The target was a plasmid stabilization protein from Verrucomicrobiota.

Target sequence: MKSQPVEYLERIEDDLLQAFDFYDSWLADGAEKFTEKFDDAIRWIEWNPELYPKKYRFYRRVILQRSYYAVYYVIEERVTTVVAVLDMRQEPKRIRQMLEARRKLLRAKRNQKWRR

Starting minibinder: SGEKARQINEAVEQMKEVPSRYMENGELSEEDRAFLQELAALDDNPAQKAIGQIADLALQYFEVAEEDPGEVSMEELARLLSAPAEEAIAQ

Backbone model:
Amino acid sequence: MKSQPVEYLERIEDDLLQAFDFYDSWLADGAEKFTEKFDDAIRWIEWNPELYPKKYRFYRRVILQRSYYAVYYVIEERVTTVVAVLDMRQEPKRIRQMLEARRKLLRAKRNQKWRR
Amino acid sequence: SGEKARQINEAVEQMKEVPSRYMENGELSEEDRAFLQELAALDDNPAQKAIGQIADLALQYFEVAEEDPGEVSMEELARLLSAPAEEAIAQ
């Protein structure tokens, strides 16, 4: 199935706050401009989760239009889950370690569904 | 809407030449990179916004291809550019 709803890990709230702080320090209305780019990317991911390329293993990456930030996501059976929103200038090894840590959180969340 | 479709289709046809040149030359030329970057900056109206998003998509694929040659099919990229163009026109 091509189109799927998009979900977010709880950690994404923190990722977005960091991105907002960066963009507000850089541009007038920076957080608003970032949010527009983020929302546009999410609409495309929802429309076709396979649109953007895999960057590392099964993690797909969309670089926000001419930005330092990227959205990392995984395609699951019925949903597409955003696992990180990160500044790409970080060392690639640190990004990969973050993605693996976020994947552990996602797996733990899925294992708890019958208890909720 | 006819003018929107025409602008998007013309731009996409030009963008599809870039994967072909990449295959011939083994690299993304400065000229083709600048061309995609100029298109990616477009945002003045719905047609330009769509063109910009599609050009940006192409740039992201070339970044992966440059880092990990052989992981990206340029033939598939050329075909891929049409699908979001058709979606943007339908909107």

Every structure and outcome here came from computational prediction, with nothing measured in an assay.

We began with three binder mutations, Leu28Ile, Gln53Leu and Asp56Ser. Leu28, in a loop, had no stable contact. On helix 3, Gln53 hydrogen-bonded to the target's Asp40 and Trp44, and Asp56 lay against its Gln65. The variant ranked far worse than the starting design, our first reference, and could not be placed reliably on the target.

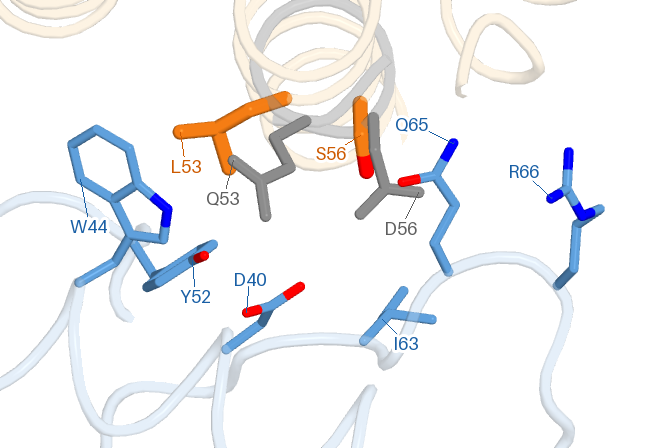
Gln53Leu and Asp56Ser near target Asp40, Trp44 and Gln65, with old side chains gray, new ones orange and target residues blue. The close-ups each come from a single predicted structure, whose polar contacts are dashed; a bond that most other predictions lack is treated as absent in the text.

Next came Gln53Leu alone, replacing that hydrogen-bonding amide with a hydrocarbon. It was predicted to be neutral, so the reference stayed. Leucine gave up the hydrogen bonds but still packed against target Trp44, which apparently sufficed. The earlier collapse therefore seemed to require another mutation, perhaps Asp56Ser.

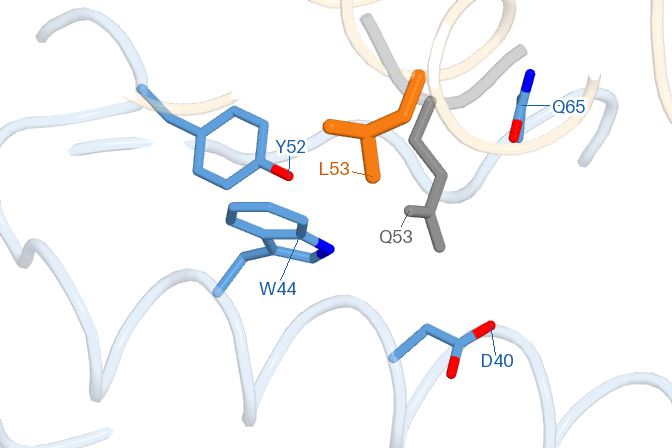
Gln53Leu with target Asp40, Trp44, Tyr52 and Gln65.

We then combined Glu17Ala, Ala41Glu and Asp43Glu. Glu17 on helix 1 and Asp43 in a loop had no steady partners, while Ala41 on helix 2 grazed target Arg66. This variant was predicted to boost binding and became the reference. Glu41 packed against Arg66, and Glu43 formed salt bridges with target Lys37 and Arg66. Glutamate's extra methylene plausibly brought the charge within reach, though no mutation was tested alone here.

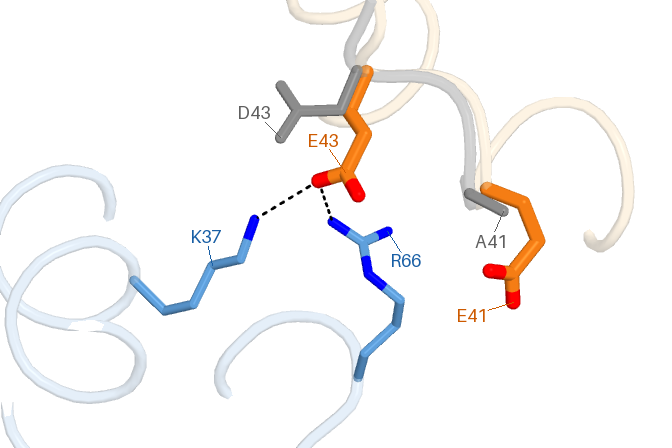
Asp43Glu and Ala41Glu beside target Lys37 and Arg66.

Glu43Ile, at that salt-bridging position, was paired with Glu87Ala on helix 4, where glutamate lay against target Trp44 and Trp47 and hydrogen-bonded to the latter. The pair ranked far worse. Ile43 only brushed target Arg66, and Ala87 kept the packing without the hydrogen bond. Losing either carboxylate could have been responsible.

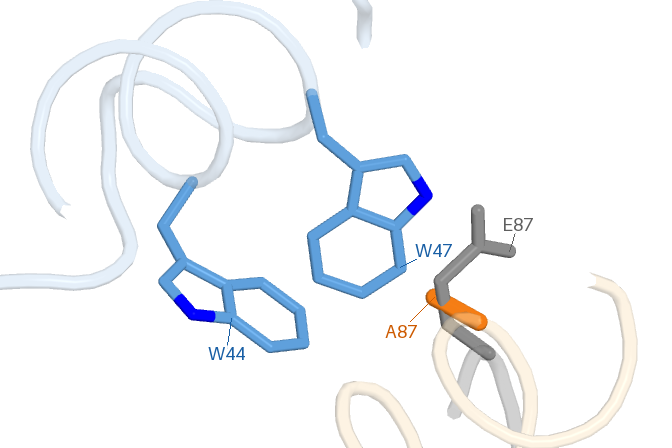
Glu87Ala beside target Trp44 and Trp47.

Lys49Glu and Ala83Pro followed. Lys49 on helix 3 formed a salt bridge with target Asp40, and Ala83 on helix 4 lightly touched target Trp47. The prediction was strongly deleterious, with no dependable binding arrangement. Glutamate would face an acidic patch, and proline could disrupt the helix, so there were two plausible causes.

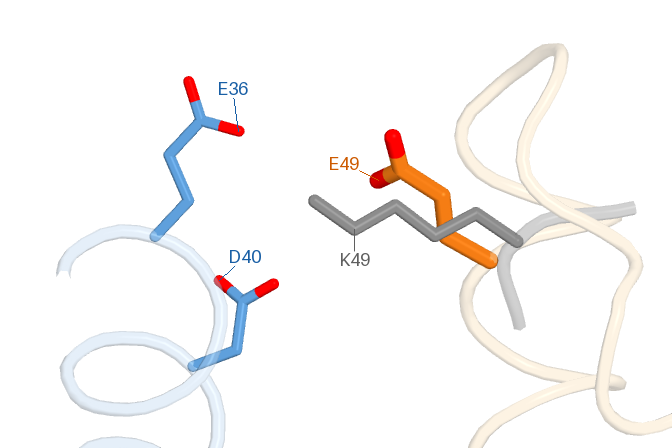
Lys49Glu with target Glu36 and Asp40.

Lys49Asp changed the same salt-bridging lysine, this time with Val64Lys, at a helix 3 valine resting on target Pro53. This variant ranked far worse, again without a credible complex. Both acids at position 49 fitted the idea of charge repulsion, but burying a lysine against proline could also have been costly.

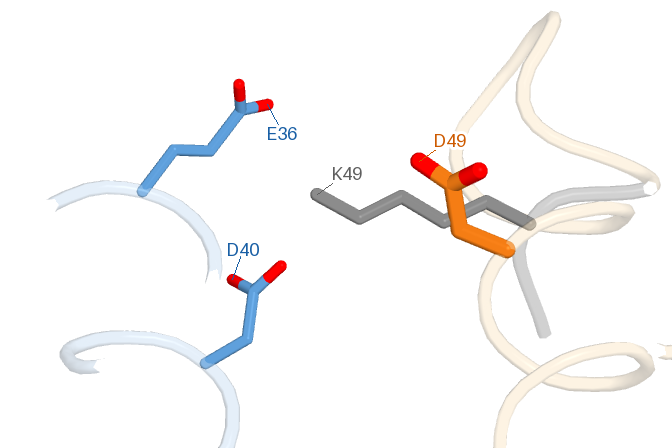
Lys49Asp, overlaid on the reference's pose, near target Glu36 and Asp40.

Tyr22Arg on helix 1 and Asp44Glu in a loop altered binder residues with no steady target contact. Together they were predicted to be beneficial, and both entered the reference. Neither new side chain engaged the target, and binder Gln60 lost its packing on target Tyr52, so the contacts did not explain the gain.

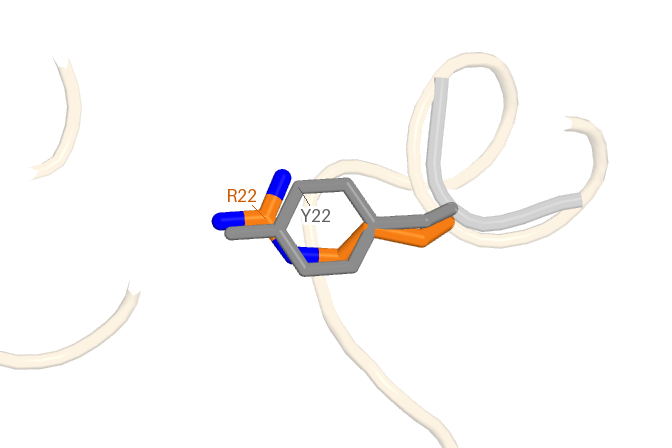
Tyr22Arg, with no target residue close enough to draw.

Glu41Ala restored the original residue where glutamate had been packing against target Arg66. The ranking was essentially unchanged, and the reference kept Glu41. Alanine barely reached Arg66, and binder Ala40 lost its backbone hydrogen bond to that residue. Glu41 thus looked dispensable, making Asp43Glu the likelier source of their earlier shared gain.

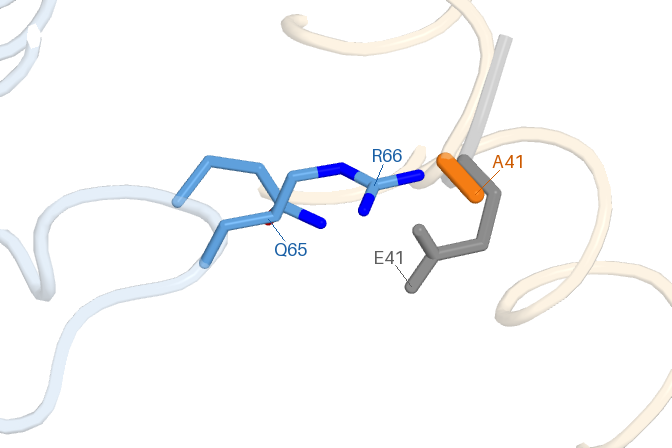
Glu41Ala near target Gln65 and Arg66.

The next variant carried Ala40Val, Glu41Gln and Gly52Lys. Ala40 on helix 2 and Gly52 on helix 3 made backbone hydrogen bonds to target Gln65, and Ala40 and Glu41 both engaged target Arg66. It was predicted to diminish binding sharply. Those hydrogen bonds vanished, Lys52 packed on Gln65 instead, and binder Lys49 lost its salt bridges. Since position 41 had tolerated alanine, added bulk at 40 or 52 probably obstructed the backbone's close approach.

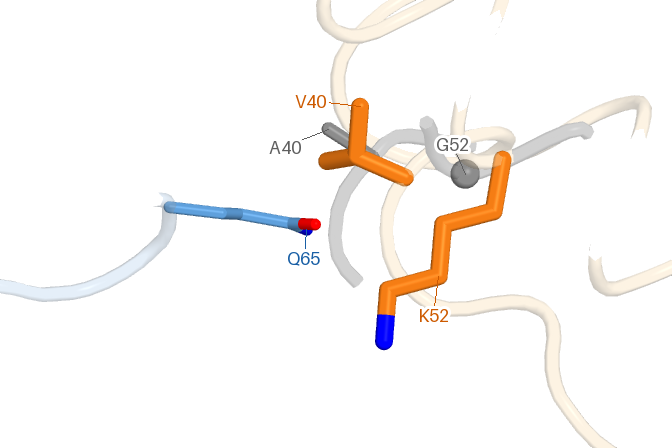
Ala40Val and Gly52Lys around target Gln65.

Ser1Asn and Val18Ile, both at positions without stable contacts, came with Gln53Pro, where glutamine hydrogen-bonded to target Trp44. The result ranked far worse. Pro53 scarcely touched Trp44, and binder Lys49 separated from its acidic partners. Leucine had been tolerated here, so lost packing or a distorted helix 3 seemed likelier causes than the missing hydrogen bond.

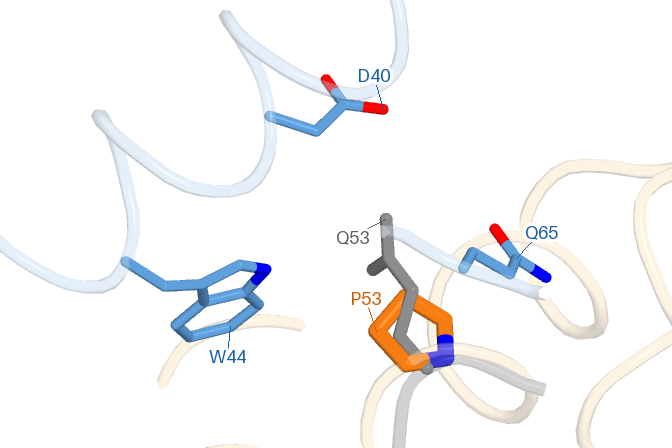
Gln53Pro with target Asp40, Trp44 and Gln65.

Glu63Lys, on its own, reversed a helix 3 charge that paired with target Arg61. It was predicted to be deleterious. Lys63 packed on target Ile63, and binder Glu67 took over the salt bridge to Arg61, while more distant salt bridges to target Lys37 and Glu36 were lost. This basic part of the target evidently favored an acid, and the rearrangement did not fully compensate.

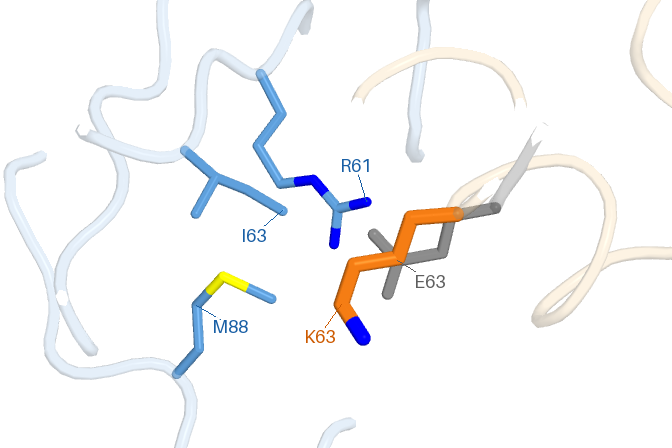
Glu63Lys near target Arg61, Ile63 and Met88.

We turned to Ala40Gly, Gln53Arg and Tyr61Asn. Ala40 bonded through its backbone to target Gln65 and Arg66, and Gln53 bonded to target Trp44. Tyr61, on helix 3, covered target Leu51, Tyr52 and Pro53 and hydrogen-bonded to the Leu51 backbone. The variant ranked far worse and had no trustworthy docked structure. Removing the aromatic ring from that hydrophobic loop was a reasonable suspect, though not an isolated one.

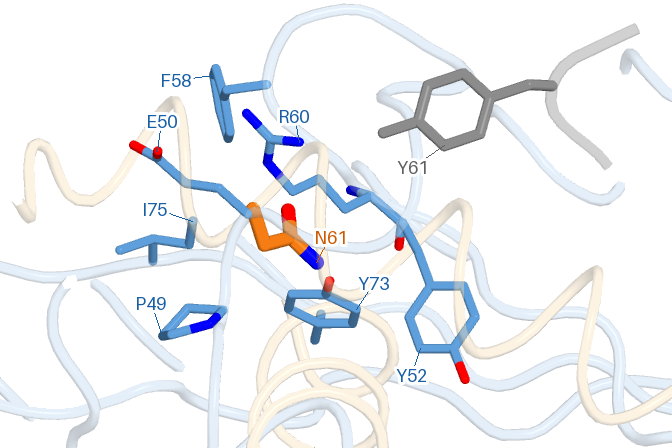
Tyr61Asn, overlaid on the reference's pose, with target residues including Pro49, Glu50 and Tyr52.

Glu67Met and Glu87Leu replaced acids with hydrophobic residues. Glu67 on helix 3 paired with target Lys55, and Glu87 lay against target Trp44 and Trp47, hydrogen-bonding to Trp47. Predicted binding fell steeply, and the binder's placement became uncertain. Neither replacement could supply the polar interaction of its predecessor, which may explain the loss.

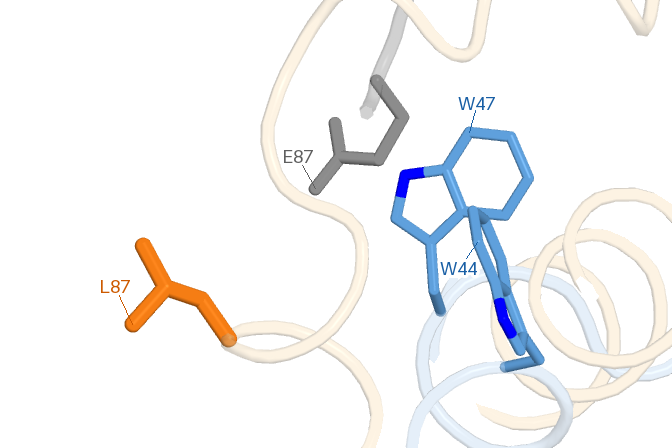
Glu87Leu, overlaid on the reference's pose, beside target Trp44 and Trp47.

Then came Gln60Leu with Ala83Met. Gln60 on helix 3 packed against target Val62 and Ile63 and hydrogen-bonded to the Ile63 backbone, while Ala83 just touched target Trp47. This pair was predicted to be highly deleterious, yielding no reliable complex. Leucine may have left the target strand's backbone without a partner, or methionine may have crowded the tryptophan.

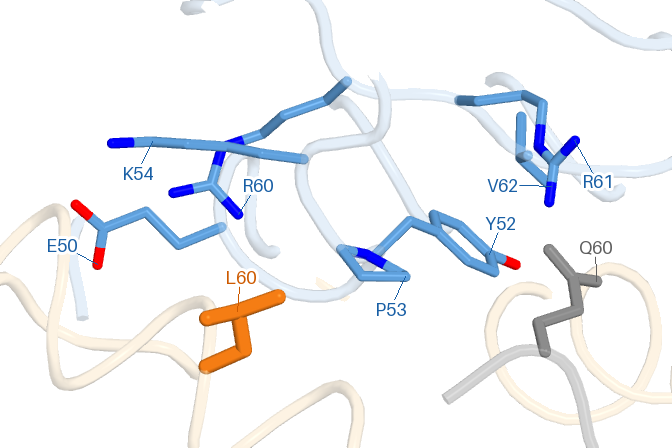
Gln60Leu, overlaid on the reference's pose, with target residues including Tyr52, Arg61 and Val62.

Leu57Val shortened a helix 3 side chain lying on target Leu51 and Tyr52, and Glu87His replaced the glutamate at the target's tryptophan pair. The variant ranked worse. Both new residues kept the old contacts, including the hydrogen bond to Trp47, but binder Lys49 lost its salt bridges and binder Gln53 switched from target Trp44 to Tyr52. Valine, smaller and less suited to helices, may have shifted helix 3, although histidine could have contributed.

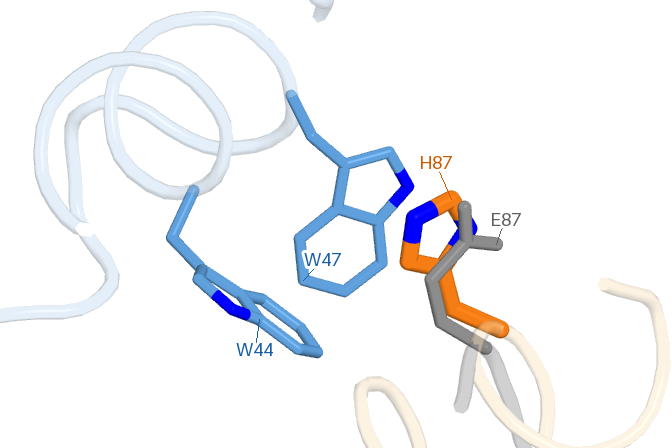
Glu87His beside target Trp44 and Trp47.

Pro84Met changed a helix 4 proline that packed against target Trp44 and Trp47. It was predicted to be beneficial and became the reference. Met84 contacted target Trp44 and Leu51, and binder Ala83 settled against Trp47, although binder Tyr61 lost its packing on target Leu51 and Tyr52. The flexible side chain probably filled this hydrophobic patch better, and removing proline may have steadied the helix.

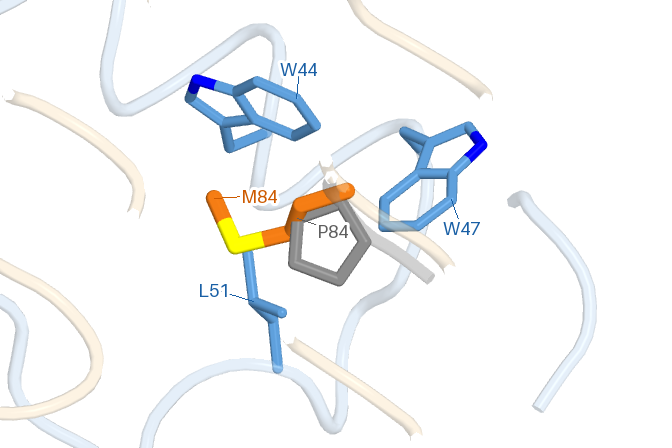
Pro84Met among target Trp44, Trp47 and Leu51.

That variant was the best overall, carrying Glu17Ala, Tyr22Arg, Ala41Glu, Asp43Glu, Asp44Glu and Pro84Met. It ranked far better than the start, with a confidently predicted interface.

Final sequence: SGEKARQINEAVEQMKAVPSRRMENGELSEEDRAFLQELAELEENPAQKAIGQIADLALQYFEVAEEDPGEVSMEELARLLSAMAEEAIAQ

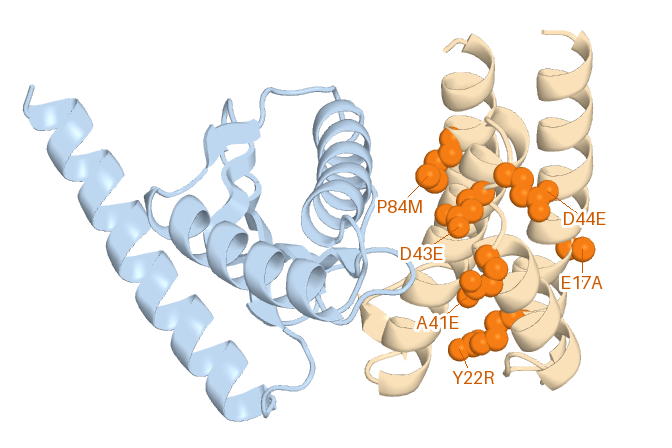
The final complex, with the target pale blue, the binder pale orange and side chains differing from the start as orange spheres.

Taken together, the predictions favored a binder that covered the target's Trp44, Trp47 and Leu51 to Pro53 loop with helices 3 and 4. Binder Leu57, Tyr61, Val64, Leu80 and Met84 supplied hydrophobic packing, with methionine preferred to proline at 84, and position 53 accepted glutamine or leucine. Binder Gln60 hydrogen-bonded to the target's Ile63 backbone and Glu87 to its Trp47, while small residues at 40 and 52 let the binder's backbone reach target Gln65.

Around that core, the predictions favored complementary charges: binder Lys49 facing target Glu36 and Asp40, and binder glutamates at 43, 63 and 67 facing target Arg66, Arg61 and Lys55, respectively. They disfavored reversed charges, hydrophobic replacements at 43, 60, 67 or 87, added bulk at 40 or 52, and new prolines in the contacting helices. Of these warnings, only the charge reversal at 63 was tested alone, and the rest were inferred from combined mutations.